# A minibinder at the surface of an RNase III domain

The target was the RNase III domain of Ribonuclease 3 2 from Nostoc sp. Its binding site was a largely helical surface, with nonpolar patches interspersed among polar and charged groups.

Target sequence: LESLVRKLGLPITAPIKWELLDLALTHPTVSESANYEQLEFVGDAVVRLAAAVMLWETYPDCPVGDFAAIRSVLVSDRILAQLAREYGLELHLLVAGSATSDKIGQESRLADAFEAVLGALYLSTS

Starting sequence of the 63-residue minibinder: MSEELRRRLEEVALEEIGEMVPRIRRRARTPRDFDEGLRDGQRLFADRAFEVIRQYNAERAAQ

The binder's first helix ran past target V73, I79, L83 and Y87. Its second stretched from target L118 and L121, over A50 and M54, to Y59 and I70. All structures and binding changes were computed, not measured. Each variant was made from the current lead, initially the starting design.

## R6L/I17Y

Predicted affinity fell sharply with R6L/I17Y. In helix 1, R6 had hydrogen-bonded to target S72, which a leucine side chain cannot do. I17 had rested against target Q82, L83 and E86, whereas tyrosine found no lasting contact, perhaps because its ring was too large.

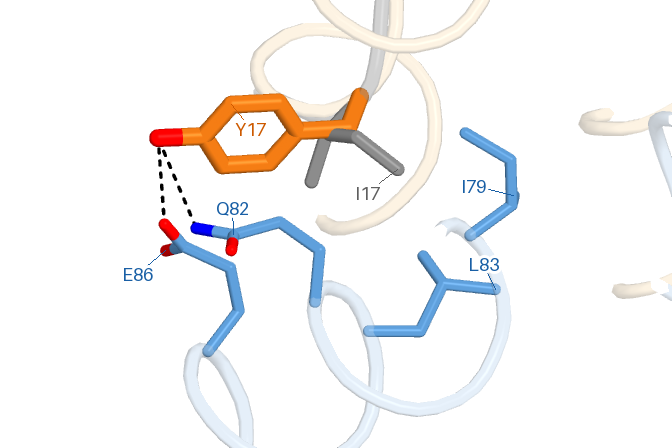
I17Y is shown with the old side chain in gray, the new in orange, and target I79, Q82, L83 and E86 in blue. Each close-up shows one of several predicted models, with close polar atoms joined by dashes; the text follows the consensus of the predictions, so the two can differ.

## M1L/L14E/F34T

M1L/L14E/F34T was predicted to reduce binding greatly. Terminal M1 had touched target A69; L14, in helix 1, target R78, I79 and Q82; and F34, in helix 2, target L8, L118 and L121. No replacement held a contact, and the binder shifted, plausibly because both helices lost nonpolar anchors.

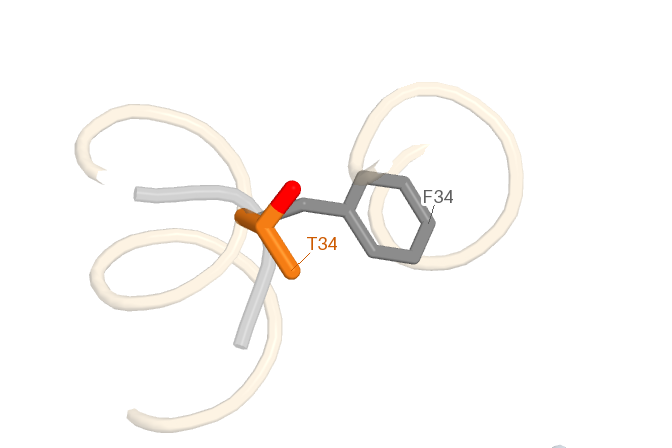
F34T is shown with the old binder laid onto the new pose and no target residue near enough to draw.

## I24V/D35N

I24V/D35N was neutral for modelled binding. In helix 1, valine only grazed target Y87, as isoleucine had. In helix 2, asparagine remained as loosely associated with target V46 and Y122 as aspartate. Conservative edits at these marginal positions apparently mattered little, and neither was kept.

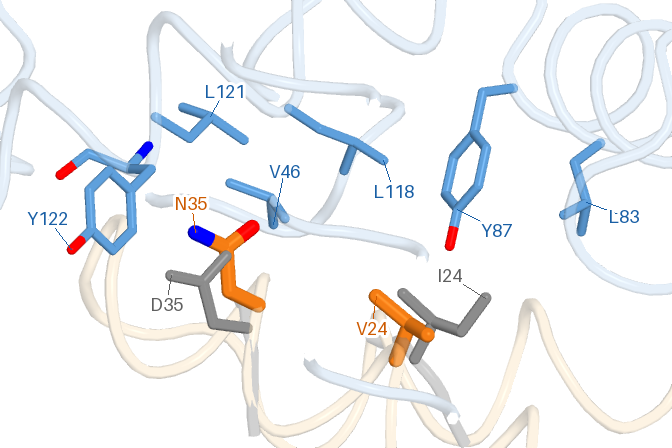
I24V and D35N are shown near target V46, Y87, L118 and Y122.

## V21L/R39F

Against V21L/R39F, the current lead held the predicted advantage. Leucine preserved helix 1 contacts with target E86 and Y87. In helix 2, R39 had lain along target A50, V53 and M54, but phenylalanine met only A50. A rigid ring may follow this surface less readily than a flexible chain.

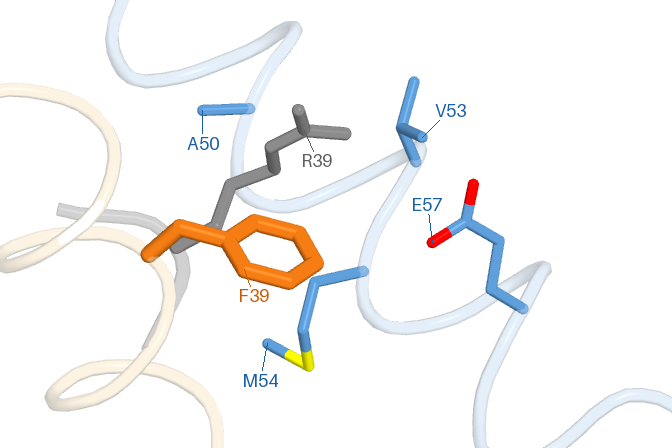
R39F is shown beside target A50, V53, M54 and E57.

## R32V/R39V

Computed affinity went down with R32V/R39V, both in helix 2. Position 32 still touched target T125, while position 39 kept target A50 and M54 but lost V53. Valine's short reach or modest helix propensity may have contributed at either position.

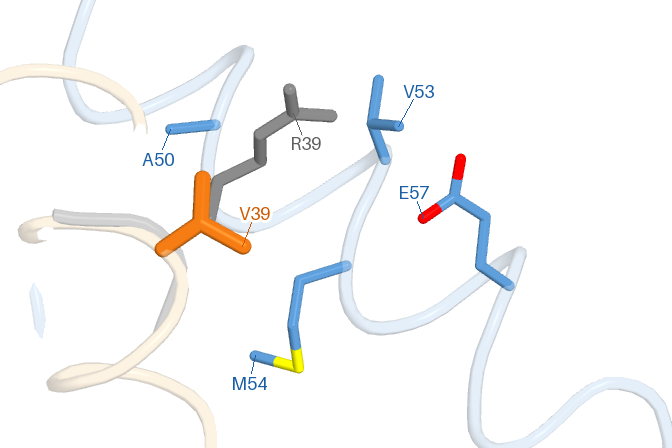
R39V is shown beside target A50, V53, M54 and E57.

## I17V/F45Y

I17V/F45Y was predicted to enhance binding and became the current lead. Valine retained isoleucine's contacts with target Q82, L83 and E86. In helix 2, tyrosine preserved the ring's packing against target I70, V73 and L74 and added a hydrogen bond to the I70 backbone. Its hydroxyl was a plausible source of the gain, although the edits were not separated.

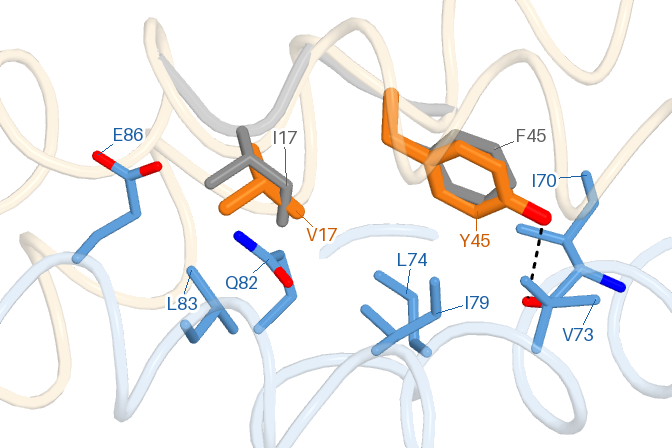
I17V and F45Y are shown with target I70, V73, L74, Q82, L83 and E86.

## L14R/F50R

L14R/F50R was highly unfavorable for predicted binding. L14 had met target R78, I79 and Q82, while F50, in helix 2, had nestled among target L55, Y59, C62, F67 and I70. The variant could not be placed reliably, so repulsion from target R78 and burial of charge were only possible explanations.

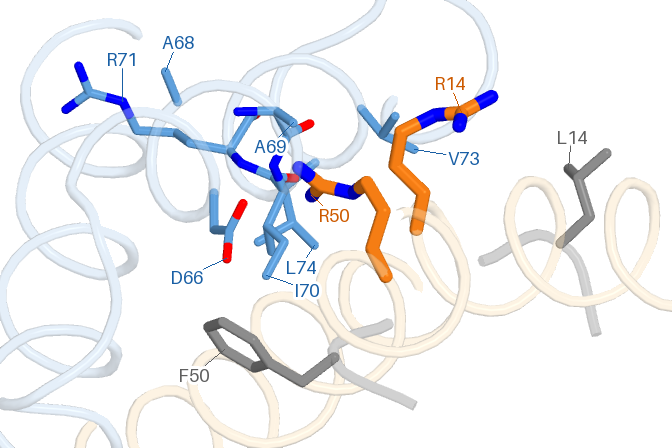
L14R and F50R are overlaid on the earlier design's pose, near target D66, I70, R71 and V73.

## V17N/Y45F

V17N/Y45F trailed the current lead by a wide predicted margin. Restoring phenylalanine kept the ring's packing but removed the hydrogen bond to target I70. Asparagine bonded to the backbone of target I79 but lost E86. That bond may not have repaid the cost of stripping water from an amide beside target L83.

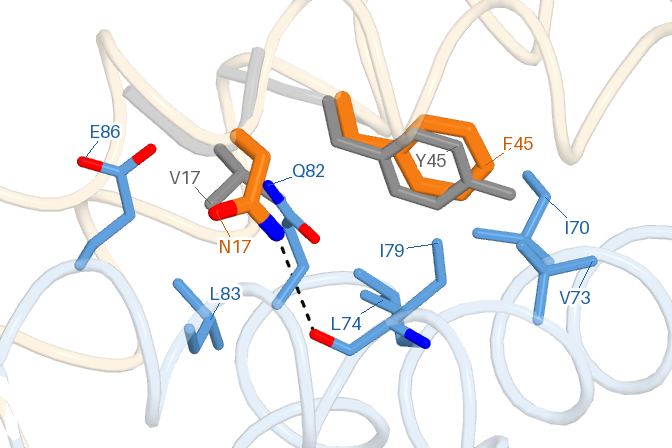
V17N and Y45F are shown with target I70, V73, L74, I79 and L83.

## I24E/F50I

Modelled affinity declined with I24E/F50I. Glutamate gave up a faint contact with target Y87. Isoleucine at position 50 kept target Y59 and I70 but no longer reached L55, C62 or F67. Binder R25 also lost its hydrogen bond to the backbone of target K7, leaving several candidate causes.

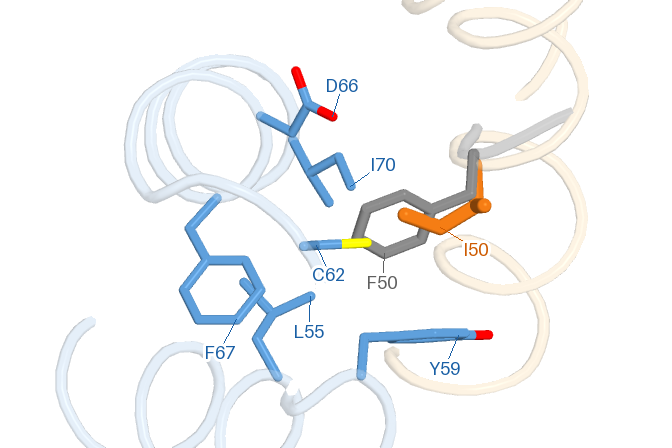
F50I is shown among target L55, Y59, C62, F67 and I70.

## R29S/F50R

The prediction for R29S/F50R was much weaker binding. R29, in the loop between the helices, had only brushed target L10 and P11. No dependable arrangement of the complex emerged. Introducing charge at the largely nonpolar seat of F50 seemed the likelier cause, though a loop effect remained possible.

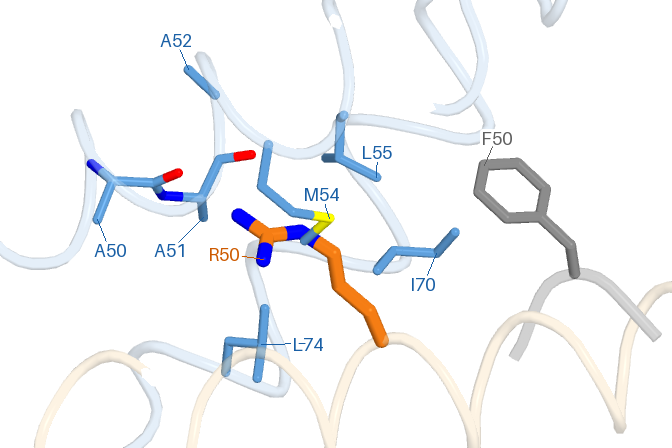
F50R is overlaid on the earlier design's pose, near target A51, M54, L55 and I70.

## D47R/I53F

D47R/I53F was strongly unfavorable for computed binding. Late in helix 2, D47 had hydrogen-bonded to target Y59, and I53 had leaned on target D66 and I70. The variant's position was too uncertain to assign contacts. Losing a hydrogen-bond acceptor or adding a bulky ring could each have unsettled this end.

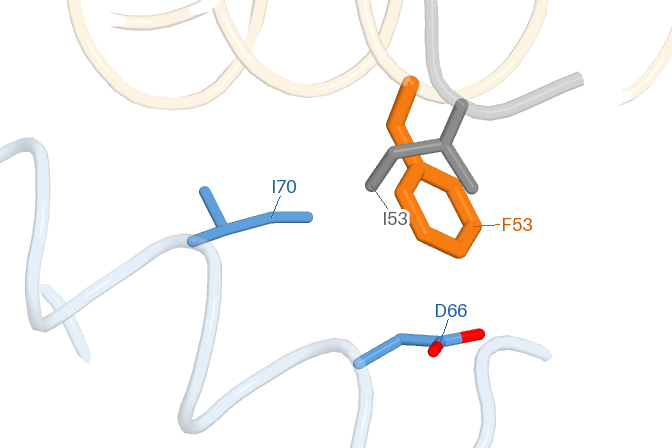
I53F is shown beside target D66 and I70.

## M20A/Q42M/F50L

Compared with M20A/Q42M/F50L, the current lead was expected to bind better. Alanine removed a helix 1 contact with target L83. In helix 2, methionine preserved glutamine's packing but lacked its hydrogen bonds to the backbone of target V47 and A51. Leucine kept only target Y59 and I70. Any of these losses could have contributed.

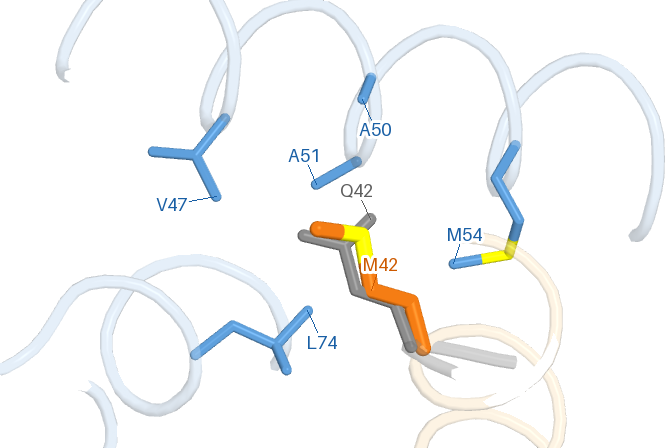
Q42M is shown among target V47, A50, A51, M54 and L74.

## L9E/F50W

Predicted affinity dropped steeply with L9E/F50W. L9, in helix 1, had covered target A69 and V73, unlikely partners for a carboxylate. Tryptophan may also have outgrown the space F50 occupied. Without a trustworthy model of the complex, neither explanation could be checked against new contacts.

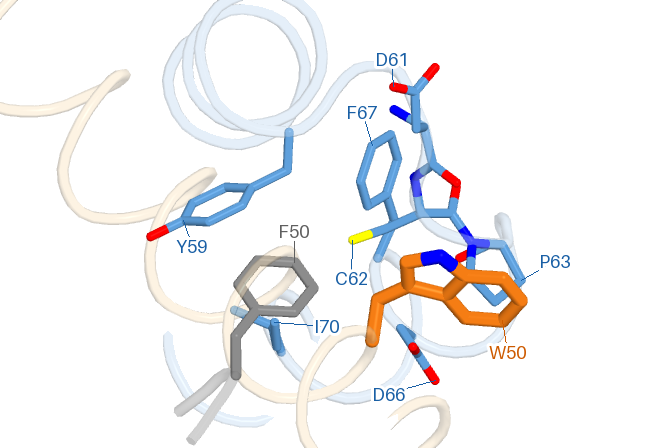
F50W is overlaid on the earlier design's pose, near target Y59, C62, F67 and I70.

## D35L/R39Q

D35L/R39Q was predicted to strengthen binding, and both edits joined the current lead. Where aspartate had made only glancing contacts, leucine settled against target Y122, a suitable partner for a nonpolar chain. Glutamine kept target A50 and M54 and hydrogen-bonded to the A50 backbone, which the earlier phenylalanine and valine side chains could not do. Like them it lost target V53, suggesting that this contact was dispensable.

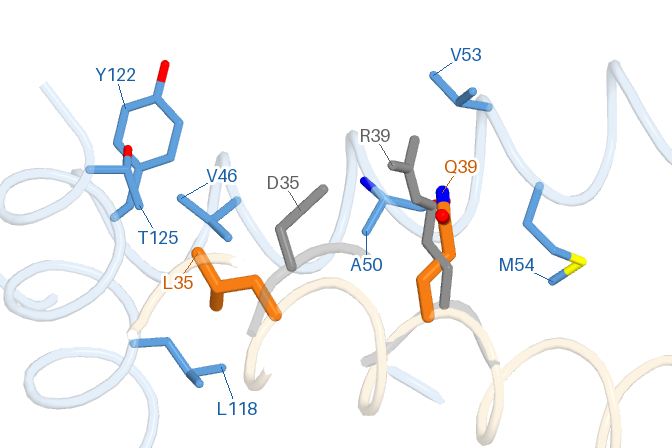
D35L and R39Q are shown with target A50, V53, M54 and Y122.

## V21L/Q42F/F50R

V21L/Q42F/F50R was unfavorable for modelled binding. Leucine again kept target E86 and Y87. Phenylalanine lay against target V47, A51 and L74 without glutamine's hydrogen bonds, and binder Q39 lost its bond to target A50. Arginine retained only target Y59. Lost polar bonds and a poorly accommodated charge may both have counted.

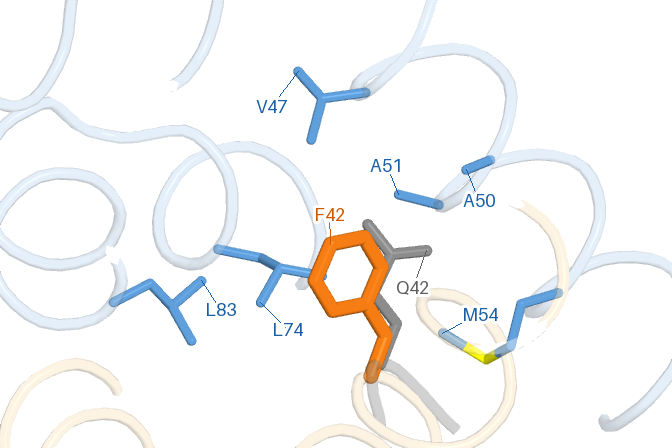
Q42F is shown among target V47, A50, A51 and L74.

## R25Q/D33E/F50L

R25Q/D33E/F50L had the predicted advantage over the current lead and replaced it. Near the end of helix 1, glutamine kept arginine's contact with target G9 and its hydrogen bond to the K7 backbone, and added packing against Y87. Position 33, in helix 2, had no lasting contact before or after. Leucine again held only target Y59 and I70, so phenylalanine's wider contacts were not essential here. Whether leucine helped or was offset by the other edits remained unresolved.

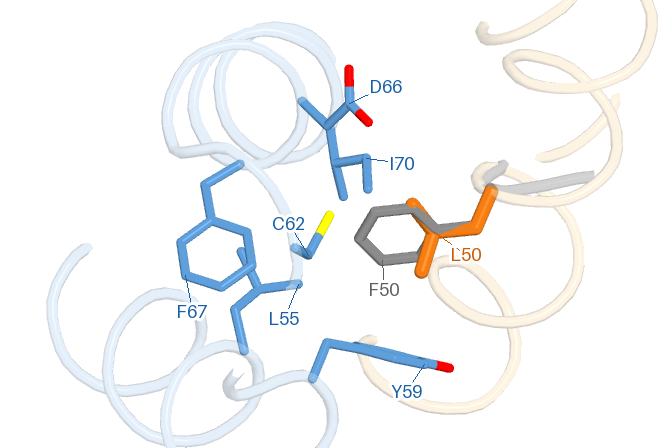
F50L is shown among target L55, Y59, C62, F67 and I70.

## V17A/L35M/Y45N

Computed affinity was far lower with V17A/L35M/Y45N. Alanine kept target L83 but lost Q82, and methionine exchanged target Y122 for L118. Asparagine retained only target L74, surrendering tyrosine's other packing and its hydrogen bond to target I70. Smaller side chains on both helices probably left the site poorly covered.

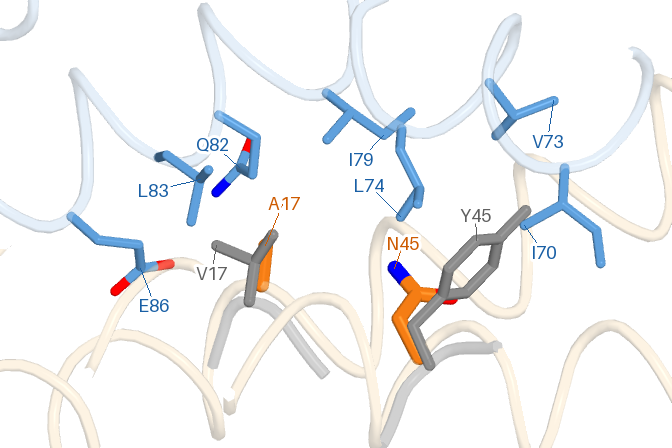
V17A and Y45N are shown with target I70, V73, L74, Q82 and L83.

## P31G/R43I

P31G/R43I was expected to weaken binding severely. At the start of helix 2, proline had fitted against target P15, L121 and S124, whereas glycine merely skimmed the surface. Position 43 touched target M54 before and after. Lost packing and a more flexible helix start offered a likely explanation, although the isoleucine could have contributed.

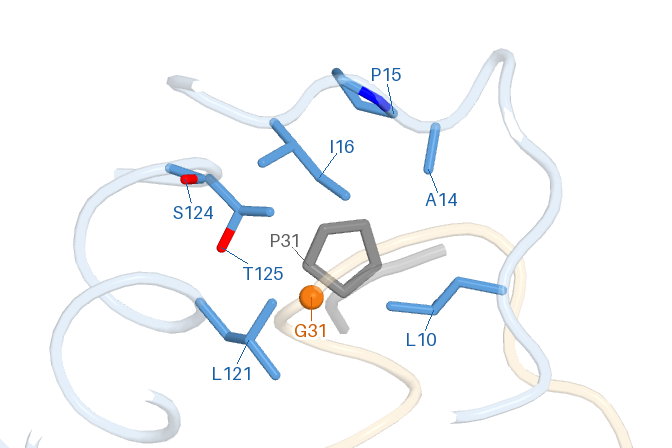
P31G is shown near target L10, P15, L121, S124 and T125.

## The design carrying I17V/R25Q/D33E/D35L/R39Q/F45Y/F50L

The best design combined I17V/F45Y, D35L/R39Q and R25Q/D33E/F50L. It was predicted to bind far better than the starting design, with a confidently modelled interface.

Final sequence: MSEELRRRLEEVALEEVGEMVPRIQRRARTPREFLEGLQDGQRLYADRALEVIRQYNAERAAQ

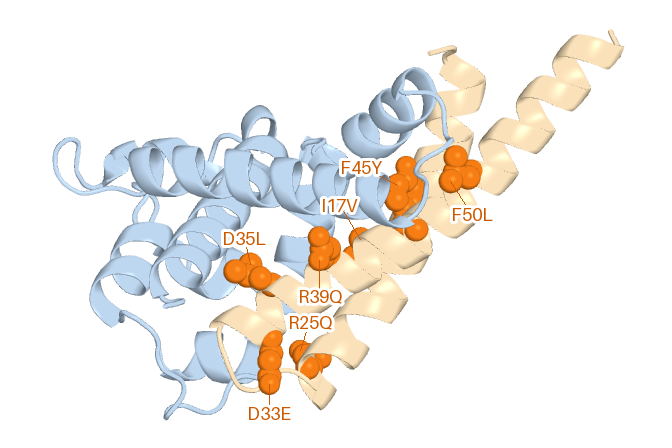
The final complex is shown with the target in pale blue, the binder in pale orange, and side chains that differ from the start as orange spheres.

## What the predictions favored

The predictions favored nonpolar packing along both binder helices, supplemented by hydrogen bonds to the target's backbone. Because edits always came in groups, preferences at single positions were inferences.

In helix 1, the favored pattern was aliphatic side chains at positions 9, 14, 17 and 21, with a compact branched one at 17, and a hydrogen-bond donor at 25. Binder E10, never edited, formed a salt bridge with target R78.

In helix 2, it was proline at 31, an aromatic ring at 34 and leucine at 35. Glutamines at 39 and 42 and tyrosine at 45 each combined packing with bonding to the target's backbone. Aspartate at 47 engaged target Y59, while leucine or phenylalanine at 50 and isoleucine at 53 covered target I70.

The predictions argued against charge at binder positions 9, 14 and 50, large rings at 17 and 53, and tryptophan at 50. They also disfavored variants that shrank the side chains at 31, 34 or 45, or put nonpolar residues at 39 or 42, where the target's backbone offered hydrogen bonds.